A minibinder for Replication-associated recombination protein A

The surface this binder covers is a strand of the target and the helices and loops around it, a patch that mixes aromatic, aliphatic and polar side chains. The target is Replication-associated recombination protein A, possibly just one domain of it, and the binder is a 69-residue miniprotein.

Target sequence: MEQTPLAERMRPTALDQLIGQEHLSGPNTFLHKAIKSGSIPSLILWGPPGVGKTTIANIIANEVKAPFYTLSAVSSGVKDIREVIQKAKYQLGVVLFIDEIHRFNKSQQDALLGAVEKGVIRLIGATTENPSFEVNAALLSRCQIFYTQPIG

Starting binder sequence: MFEYYVSGKSDSPKKPGDEVYLKLKLKSGKEVEVFVMYFEYKGTKYADVEIFSDEPLEPEDFEDILKQV

A model of the two together, with the target as the first chain:
Amino acid sequence: MEQTPLAERMRPTALDQLIGQEHLSGPNTFLHKAIKSGSIPSLILWGPPGVGKTTIANIIANEVKAPFYTLSAVSSGVKDIREVIQKAKYQLGVVLFIDEIHRFNKSQQDALLGAVEKGVIRLIGATTENPSFEVNAALLSRCQIFYTQPIG
Amino acid sequence: MFEYYVSGKSDSPKKPGDEVYLKLKLKSGKEVEVFVMYFEYKGTKYADVEIFSDEPLEPEDFEDILKQV
């Protein structure tokens, strides 16, 4: 009978590799349970710089085995959003990460809303600003908001 | 209805694995419903909190919630 190698049994999961955020991604947390079920909602990660929001989003996409796209609100326009949405229509379970989502204007957020409502994408937005005041109410109603704390 | 999540250190007498439901009044005057799961990480106890609020919350509200749970 072949035994699993010791190194493999001791290997941490991708969630365990999220240094300083085990309180978010630890076993039996709400986030951890959602990821393990494979049925993640659209998320807003709200917190100061340096909490690793992009890293959290990438780990989530890897754990659910989803195609992963990123856009930065500083460098992206409505055209870039529409291009990702068009690609996502021919894929399954696409995750779109948007850094500094609070910098998206109404038109950019409206472009996202349709795709989120139709299930074309799962949105993971990151922001340092309060999303209740910076994200359109319609889009925000489709998201769960995680208030994150700085690492250590 | 807003749905928030926060986790932080806990001084509660609850044990890791315990789950509780609470209605809280915050210093801001807001009222929230919370579901709390307690867990341990590296010898420190944490509260993992799911929050339901009819009003938008501010960072100070999350700090208040974590002190109360």

Nothing here is measured in a laboratory: the structures are computed, and each effect is judged from how a prediction rates the interface. Each mutant carries one substitution in the binder and is compared with the running best, which at first is the starting design.

1. Hypothetically, would p.Tyr4Glu make this binder worse or better at binding the target? Result: Far worse, by prediction. Tyr4, in the binder's first strand, rests against target Ile145 and hydrogen-bonds to target Ser132. With glutamate, the model cannot place the binder reliably, so no new contacts can be described. A carboxylate is probably a poor substitute for a ring beside a hydrophobic residue.

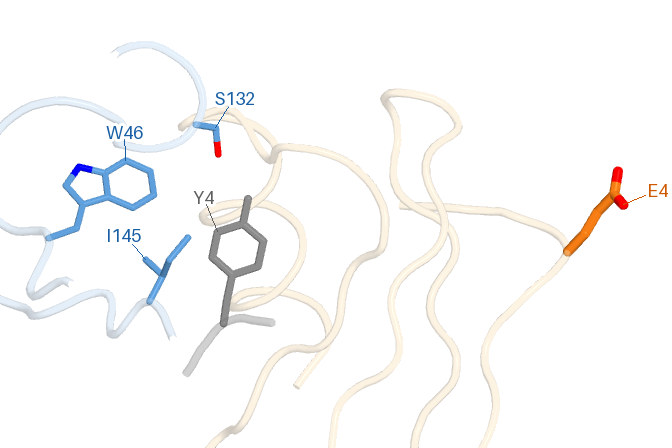
Close-up of p.Tyr4Glu laid onto the earlier design's pose, with the old side chain gray, the new one orange, and target Trp46, Ser132 and Ile145 blue. These views use one predicted model apiece and draw its polar contacts as dashes; only those that persist from model to model count as bonds in the text.

2. Does p.Tyr5Thr leave the target bound more firmly than the running best does? Result: No, much less firmly, as modelled. Tyr5, also in the first strand, lies against target Phe30, Gln144 and Phe146, while its backbone pairs with target Ile145 and Tyr147. Threonine keeps that pairing and the Phe146 contact and hydrogen-bonds to Gln144, but no longer reaches Phe30. Binder Asp48 also stops packing against Phe30, and binder Phe2 and Pro56 lose contacts. Threonine may be too small for this space.

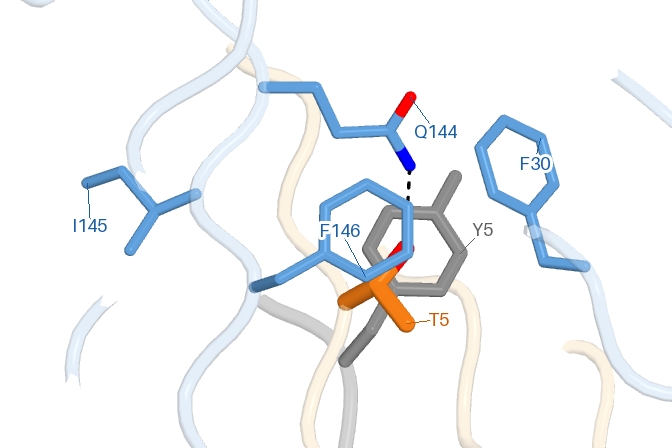
Close-up of p.Tyr5Thr with target Phe30, Gln144, Ile145 and Phe146.

3. Is the p.Phe62Val mutant expected to bind less or more avidly than the running best? Result: Less avidly. From the binder's helix, Phe62 meets target Trp46 and Tyr147. Valine reaches only Tyr147, which suggests that it takes a large hydrophobic side chain to span both aromatic residues.

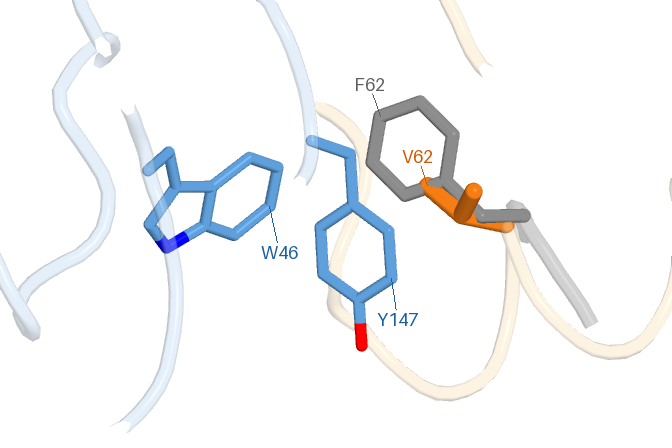
Close-up of p.Phe62Val with target Trp46 and Tyr147.

4. Would p.Tyr5Ile make predicted binding worse or better? Result: Neither better nor worse, so Tyr5 stays. Isoleucine gives up the contact with target Gln144 but keeps Phe30, Phe146 and the backbone pairing, and binder Met37 now touches Phe30 too. An aromatic ring appears dispensable here if its replacement has enough hydrophobic bulk.

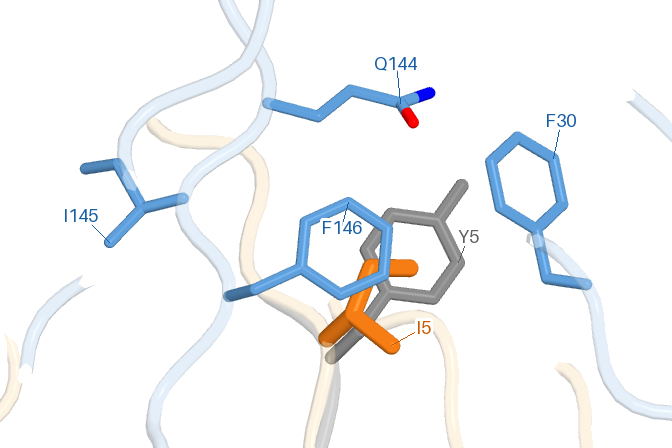
Close-up of p.Tyr5Ile with target Phe30, Gln144, Ile145 and Phe146.

5. I'm curious: does p.Tyr5His hold the target more firmly than the running best? Result: Yes, more firmly in the prediction, and this mutant becomes the running best. Histidine retains tyrosine's contacts with target Phe30, Gln144 and Phe146 and the backbone pairing, and adds a hydrogen bond to Gln144. Elsewhere, binder Pro56 leaves target Ser132. Threonine makes a bond to Gln144 as well, so the likely advantage is having a polar group and a ring's bulk together.

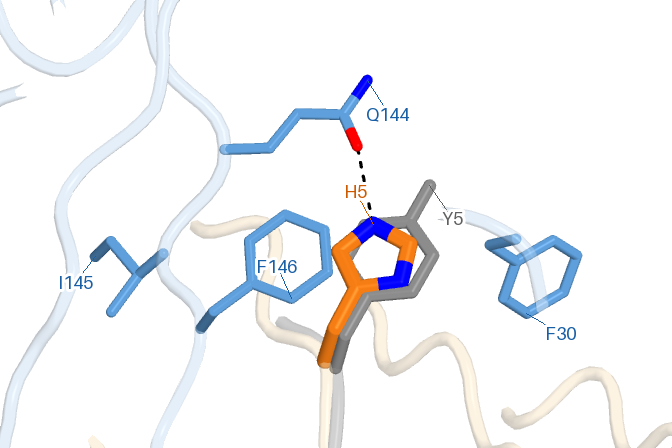
Close-up of p.Tyr5His with target Phe30, Gln144, Ile145 and Phe146.

6. Can you tell me whether the p.Asp48Glu mutant binds less or more avidly than the running best? Result: More avidly, as computed, and Glu48 is carried forward with His5. Asp48, in the binder's fourth strand, touches target Thr29 and hydrogen-bonds to the backbone of target Phe30. Glutamate does the same and also lies against Phe30. Its extra methylene plausibly gives a better reach, although binder His5 loses touch with Phe30 and binder Glu3 loses its backbone bond to target Ile145.

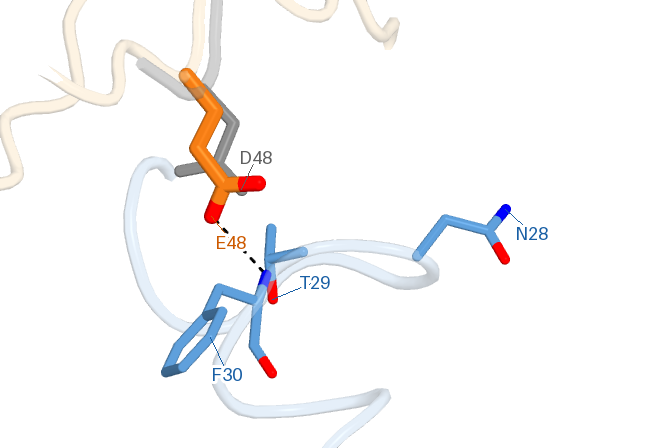
Close-up of p.Asp48Glu with target Asn28, Thr29 and Phe30.

7. Suppose we make p.Phe62Glu: is binding worse or better? Result: It is predicted to be far worse. The helix loses the ring that meets target Trp46 and Tyr147, and the model finds no trustworthy arrangement of the complex. Valine keeps part of the hydrophobic contact at this position, whereas glutamate presumably forfeits it and brings a charge that is costly to bury.

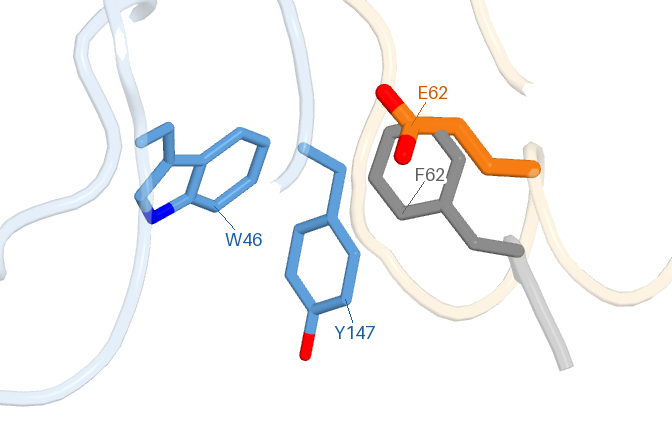
Close-up of p.Phe62Glu with target Trp46 and Tyr147.

8. Does p.His5Leu give a firmer hold on the target than the running best has? Result: No, the modelled hold is less firm. Leucine keeps the backbone pairing and touches target Phe30 and Phe146, but cannot form histidine's hydrogen bond to Gln144. Binder Phe2, Ser7 and Tyr41 also lose interactions, while Met37 gains one with target Thr29. As with isoleucine, hydrophobic bulk alone seems to supply only part of what histidine offers.

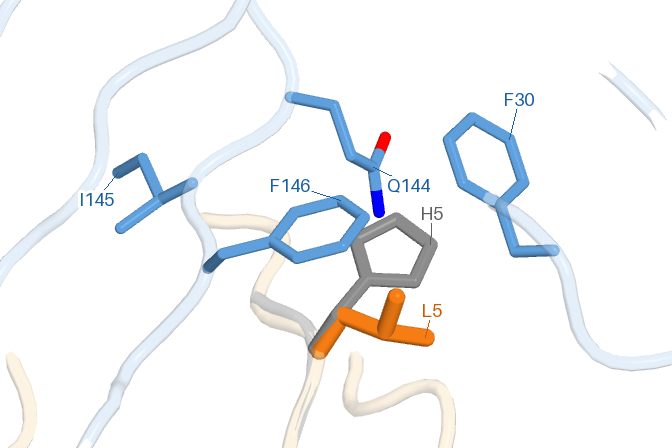
Close-up of p.His5Leu with target Phe30, Gln144, Ile145 and Phe146.

9. Should we expect the p.Lys9Val mutant to bind less or more avidly than the running best? Result: Much less avidly, by prediction. Lys9, further along the binder's first strand, lies against target Ile151, whereas valine makes no lasting contact. Binder Glu3 and His5 gain contacts with target Gln144 and Phe30, respectively. Lysine's length or charge may matter, but the contacts hardly explain so large a drop.

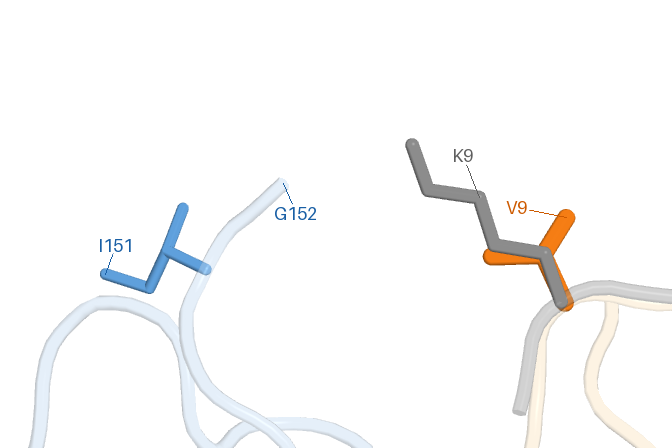
Close-up of p.Lys9Val with target Ile151 and Gly152.

10. Hypothetically, would p.Ser7Tyr make this a worse or a better binder? Result: Worse, according to the model. Ser7, in the first strand, touches target His23 and hydrogen-bonds to its backbone. Tyrosine loses the bond and spreads over target His23, Leu24 and Phe146. Binder Glu3 and His5 gain contacts, while Tyr41 leaves target Pro27. Touching more of the target does not guarantee a better fit, and the ring may crowd a site suited to a small residue.

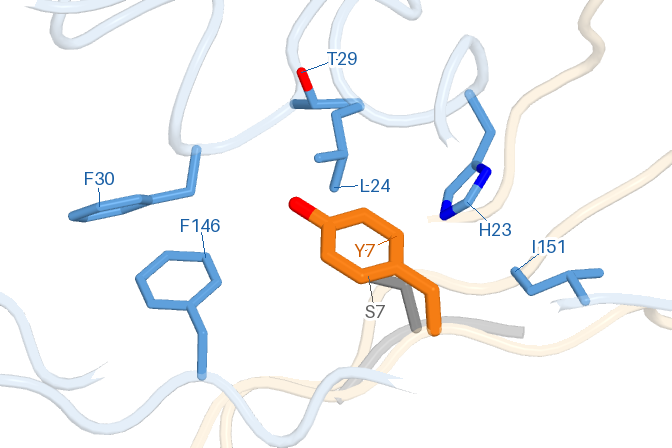
Close-up of p.Ser7Tyr with target residues including His23, Leu24 and Phe146.

11. What is your view: does p.Glu48Asn leave the target bound more firmly? Result: No, less firmly than the running best, as computed. Asparagine still touches target Thr29 and Phe30, but its hydrogen bond goes to the backbone of Asn28 instead of Phe30. Binder Phe39 shifts from target His23 to Asn28, and binder His5 and Pro56 gain contacts. Both shorter residues, aspartate and asparagine, trail glutamate, so length probably counts, and the charge may too.

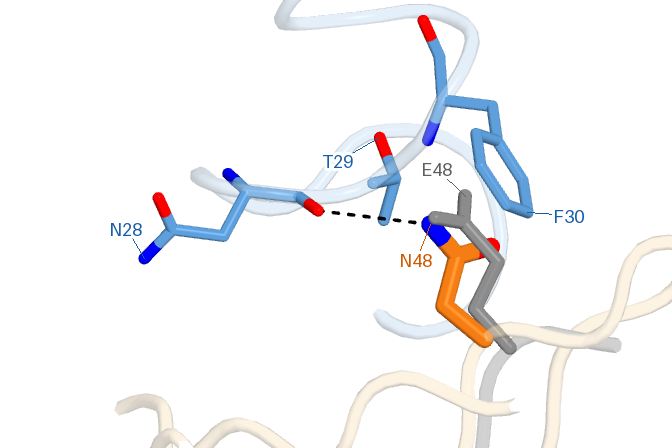
Close-up of p.Glu48Asn with target Asn28, Thr29 and Phe30.

12. Is the p.Phe2Trp mutant predicted to bind less or more avidly than the running best? Result: About equally avidly, and Phe2 stays. At the start of the binder's first strand, either ring sits against target Ser132 and Leu140. Binder His5 regains target Phe30, and binder Lys42 bonds to the backbone of target Asp16, with no net benefit. Phenylalanine seems already to cover what this spot offers.

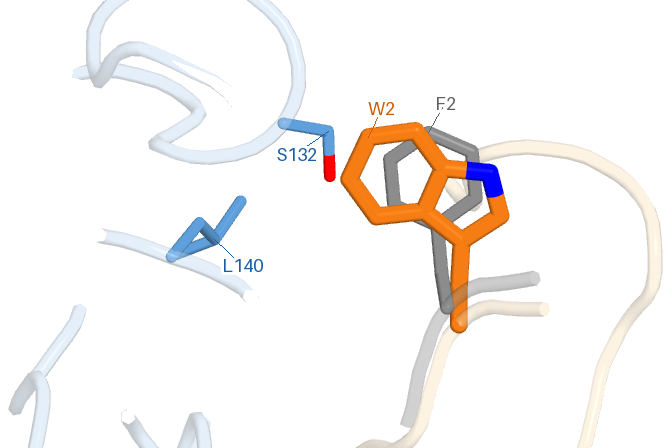
Close-up of p.Phe2Trp with target Ser132 and Leu140.

13. Would p.Tyr46Lys make the binder worse or better at binding? Result: Worse, in the prediction. Binder Tyr46, in the fourth strand, lies against target Glu22 and His23. Lysine trades this for a salt bridge with Glu22, and binder Phe39 comes away from target His23 and Thr29, although binder Glu3 and His5 gain contacts. A salt bridge competing with water may be worth less than a ring that could also support its neighbor Phe39.

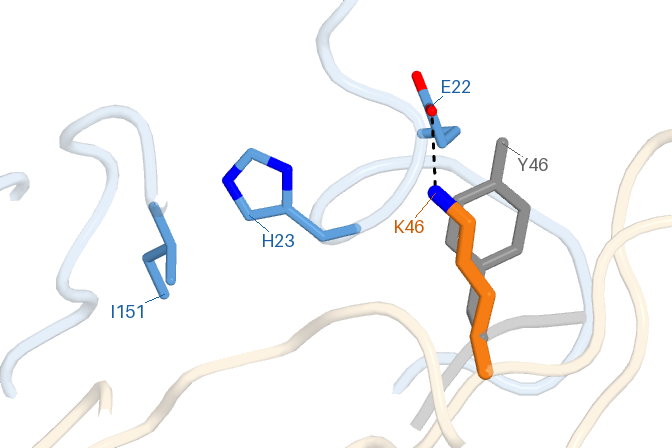
Close-up of p.Tyr46Lys with target Glu22, His23 and Ile151.

14. I'd like your insight: does p.Tyr4Lys hold the target more firmly than the running best? Result: No, far less firmly, as modelled. In the running best, Tyr4 nestles against target Trp46 and Ile145 and hydrogen-bonds to Ser132. Lysine finds no stable partner, and the binder docks differently. Since charges of either sign fare badly here, the likely cause is loss of the hydroxyl-bearing ring from a largely hydrophobic site.

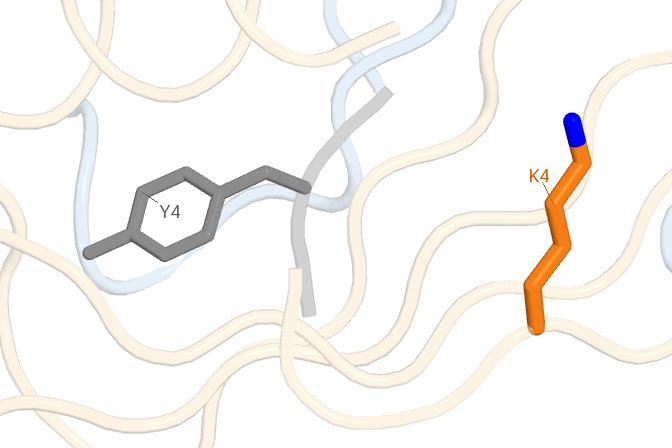
Close-up of p.Tyr4Lys, with the old binder laid onto the new pose and no target residue drawn.

15. May I ask whether the p.Glu3Arg mutant binds less or more avidly than the running best? Result: More avidly, by prediction, so Arg3 joins His5 and Glu48. Glu3, in the first strand, only grazes target Gln144 and Ile145. Arginine lies along Gln144, the backbone bond to Ile145 returns, and binder His5 regains target Phe30. The long side chain may steady the strand pairing, but these contacts also return with p.Ser7Tyr and p.Tyr46Lys, so they cannot be the whole explanation.

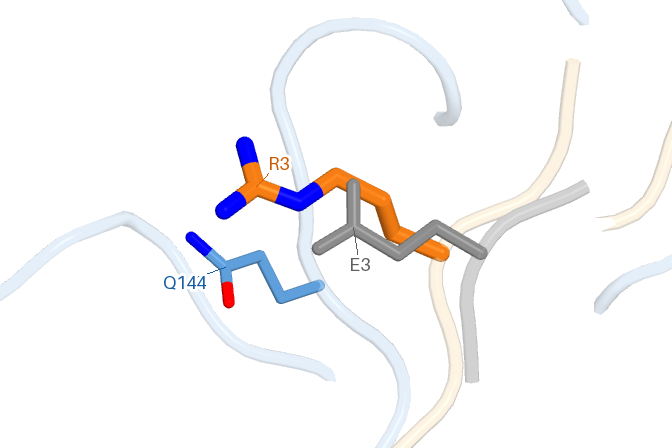
Close-up of p.Glu3Arg with target Gln144.

16. If we make p.Tyr41Leu, is predicted binding worse or better? Result: Neither, and the running best is unchanged. Tyr41, in the binder's third strand, touches target Glu22, Gly26 and Pro27. Leucine keeps only Glu22, which suggests that contact with the Gly26 and Pro27 loop contributes little.

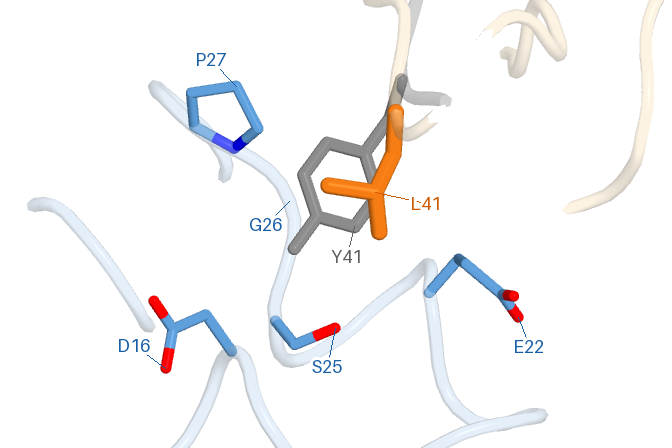
Close-up of p.Tyr41Leu with target residues including Glu22, Gly26 and Pro27.

17. Does p.Ser7Thr leave the target bound more firmly than the running best does? Result: No, about as firmly in the model, and Ser7 stays. Threonine gives up serine's contact and hydrogen bond with target His23 and merely brushes target Ile151. Binder Phe39 and Tyr46 also leave His23, and Tyr41 leaves Gly26. The contacts do not explain why this costs so little, but it suggests that tyrosine's problem at this position is bulk more than the missing bond.

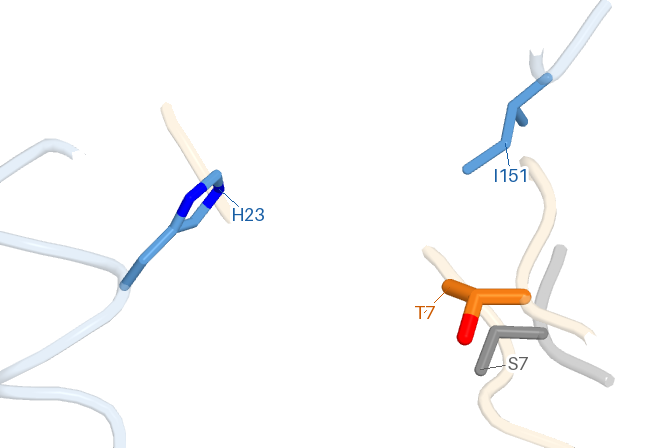
Close-up of p.Ser7Thr with target His23 and Ile151.

18. Would you expect the p.Tyr41Gln mutant to bind less or more avidly than the running best? Result: Equally avidly, as computed, so it is not adopted. Like leucine, glutamine keeps target Glu22 and lets go of Gly26 and Pro27. Binder Phe39 now touches Gly26, and binder Lys42 touches Glu22. Polar and hydrophobic residues appear to serve equally well here.

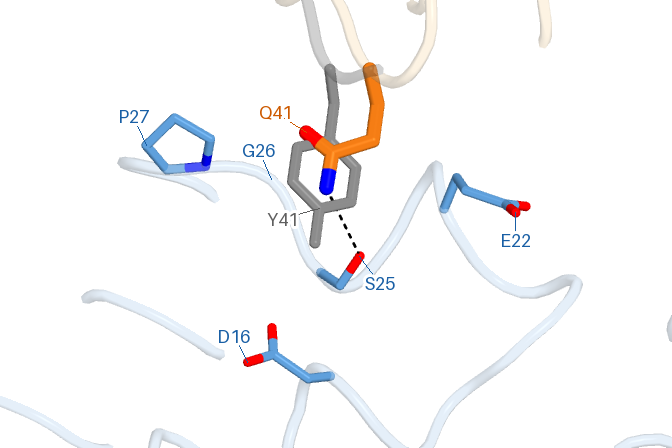
Close-up of p.Tyr41Gln with target residues including Glu22, Gly26 and Pro27.

19. Hypothetically, would p.Tyr41Phe make this binder worse or better at binding the target? Result: Neither better nor worse by prediction, and Tyr41 stays. Phenylalanine keeps the contacts with target Glu22, Gly26 and Pro27 and adds Asp16. The hydroxyl seems unnecessary, and neither adding nor removing contacts here makes an appreciable difference.

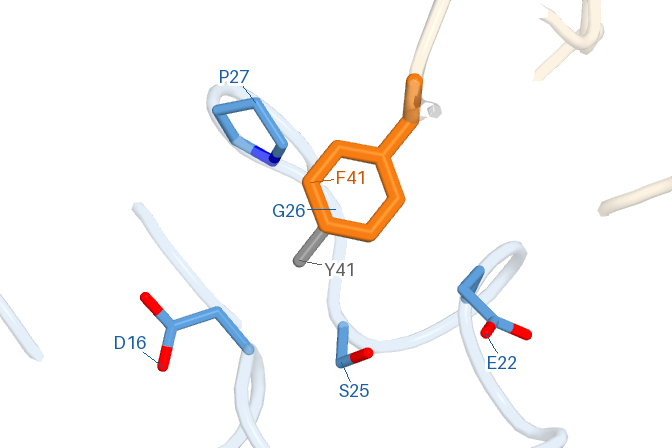
Close-up of p.Tyr41Phe with target residues including Asp16, Glu22, Gly26 and Pro27.

The best design overall is mutant 15, which carries p.Glu3Arg, p.Tyr5His and p.Asp48Glu. It is predicted to bind far better than the starting design, and its interface is modelled with confidence.

Final binder sequence: MFRYHVSGKSDSPKKPGDEVYLKLKLKSGKEVEVFVMYFEYKGTKYAEVEIFSDEPLEPEDFEDILKQV

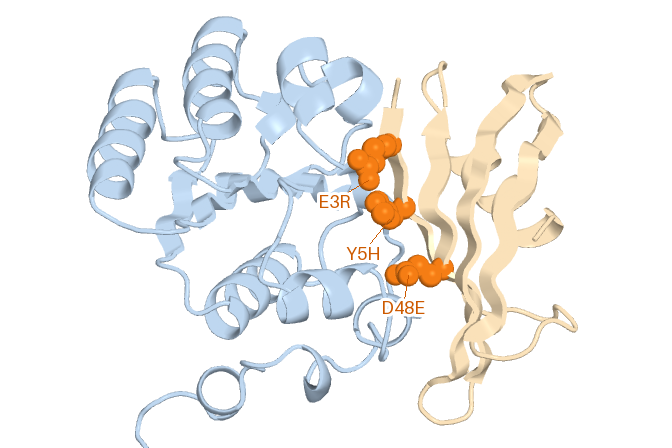
The whole final complex, with the target pale blue, the binder pale orange, and the side chains that differ from the start as orange spheres.

What, then, does this target want from a binder? The predictions favor a strand that pairs with the backbone of target Ile145 and Tyr147. Along that binder strand they favor arginine over glutamate at position 3, beside target Gln144, and tyrosine at position 4, against Ile145 and Ser132. Position 5 does best with histidine, which combines packing against target Phe30 and Phe146 with a hydrogen bond to Gln144. Position 7 suits a small residue, and position 9 prefers lysine to valine, for reasons that remain unclear.

Beyond that strand, the predictions favor glutamate at binder position 48, reaching the backbone of target Phe30, tyrosine at 46, beside target His23, and phenylalanine at 62, spanning target Trp46 and Tyr147. Position 2 accepts either large aromatic residue tried, and position 41 tolerates aromatic, aliphatic and polar side chains. The changes to avoid, as modelled, are a charge at position 4, an acidic or smaller residue at 62, a small polar residue at 5, a bulky ring at 7, a shorter side chain at 9 or 48, and trading the ring at 46 for a salt bridge.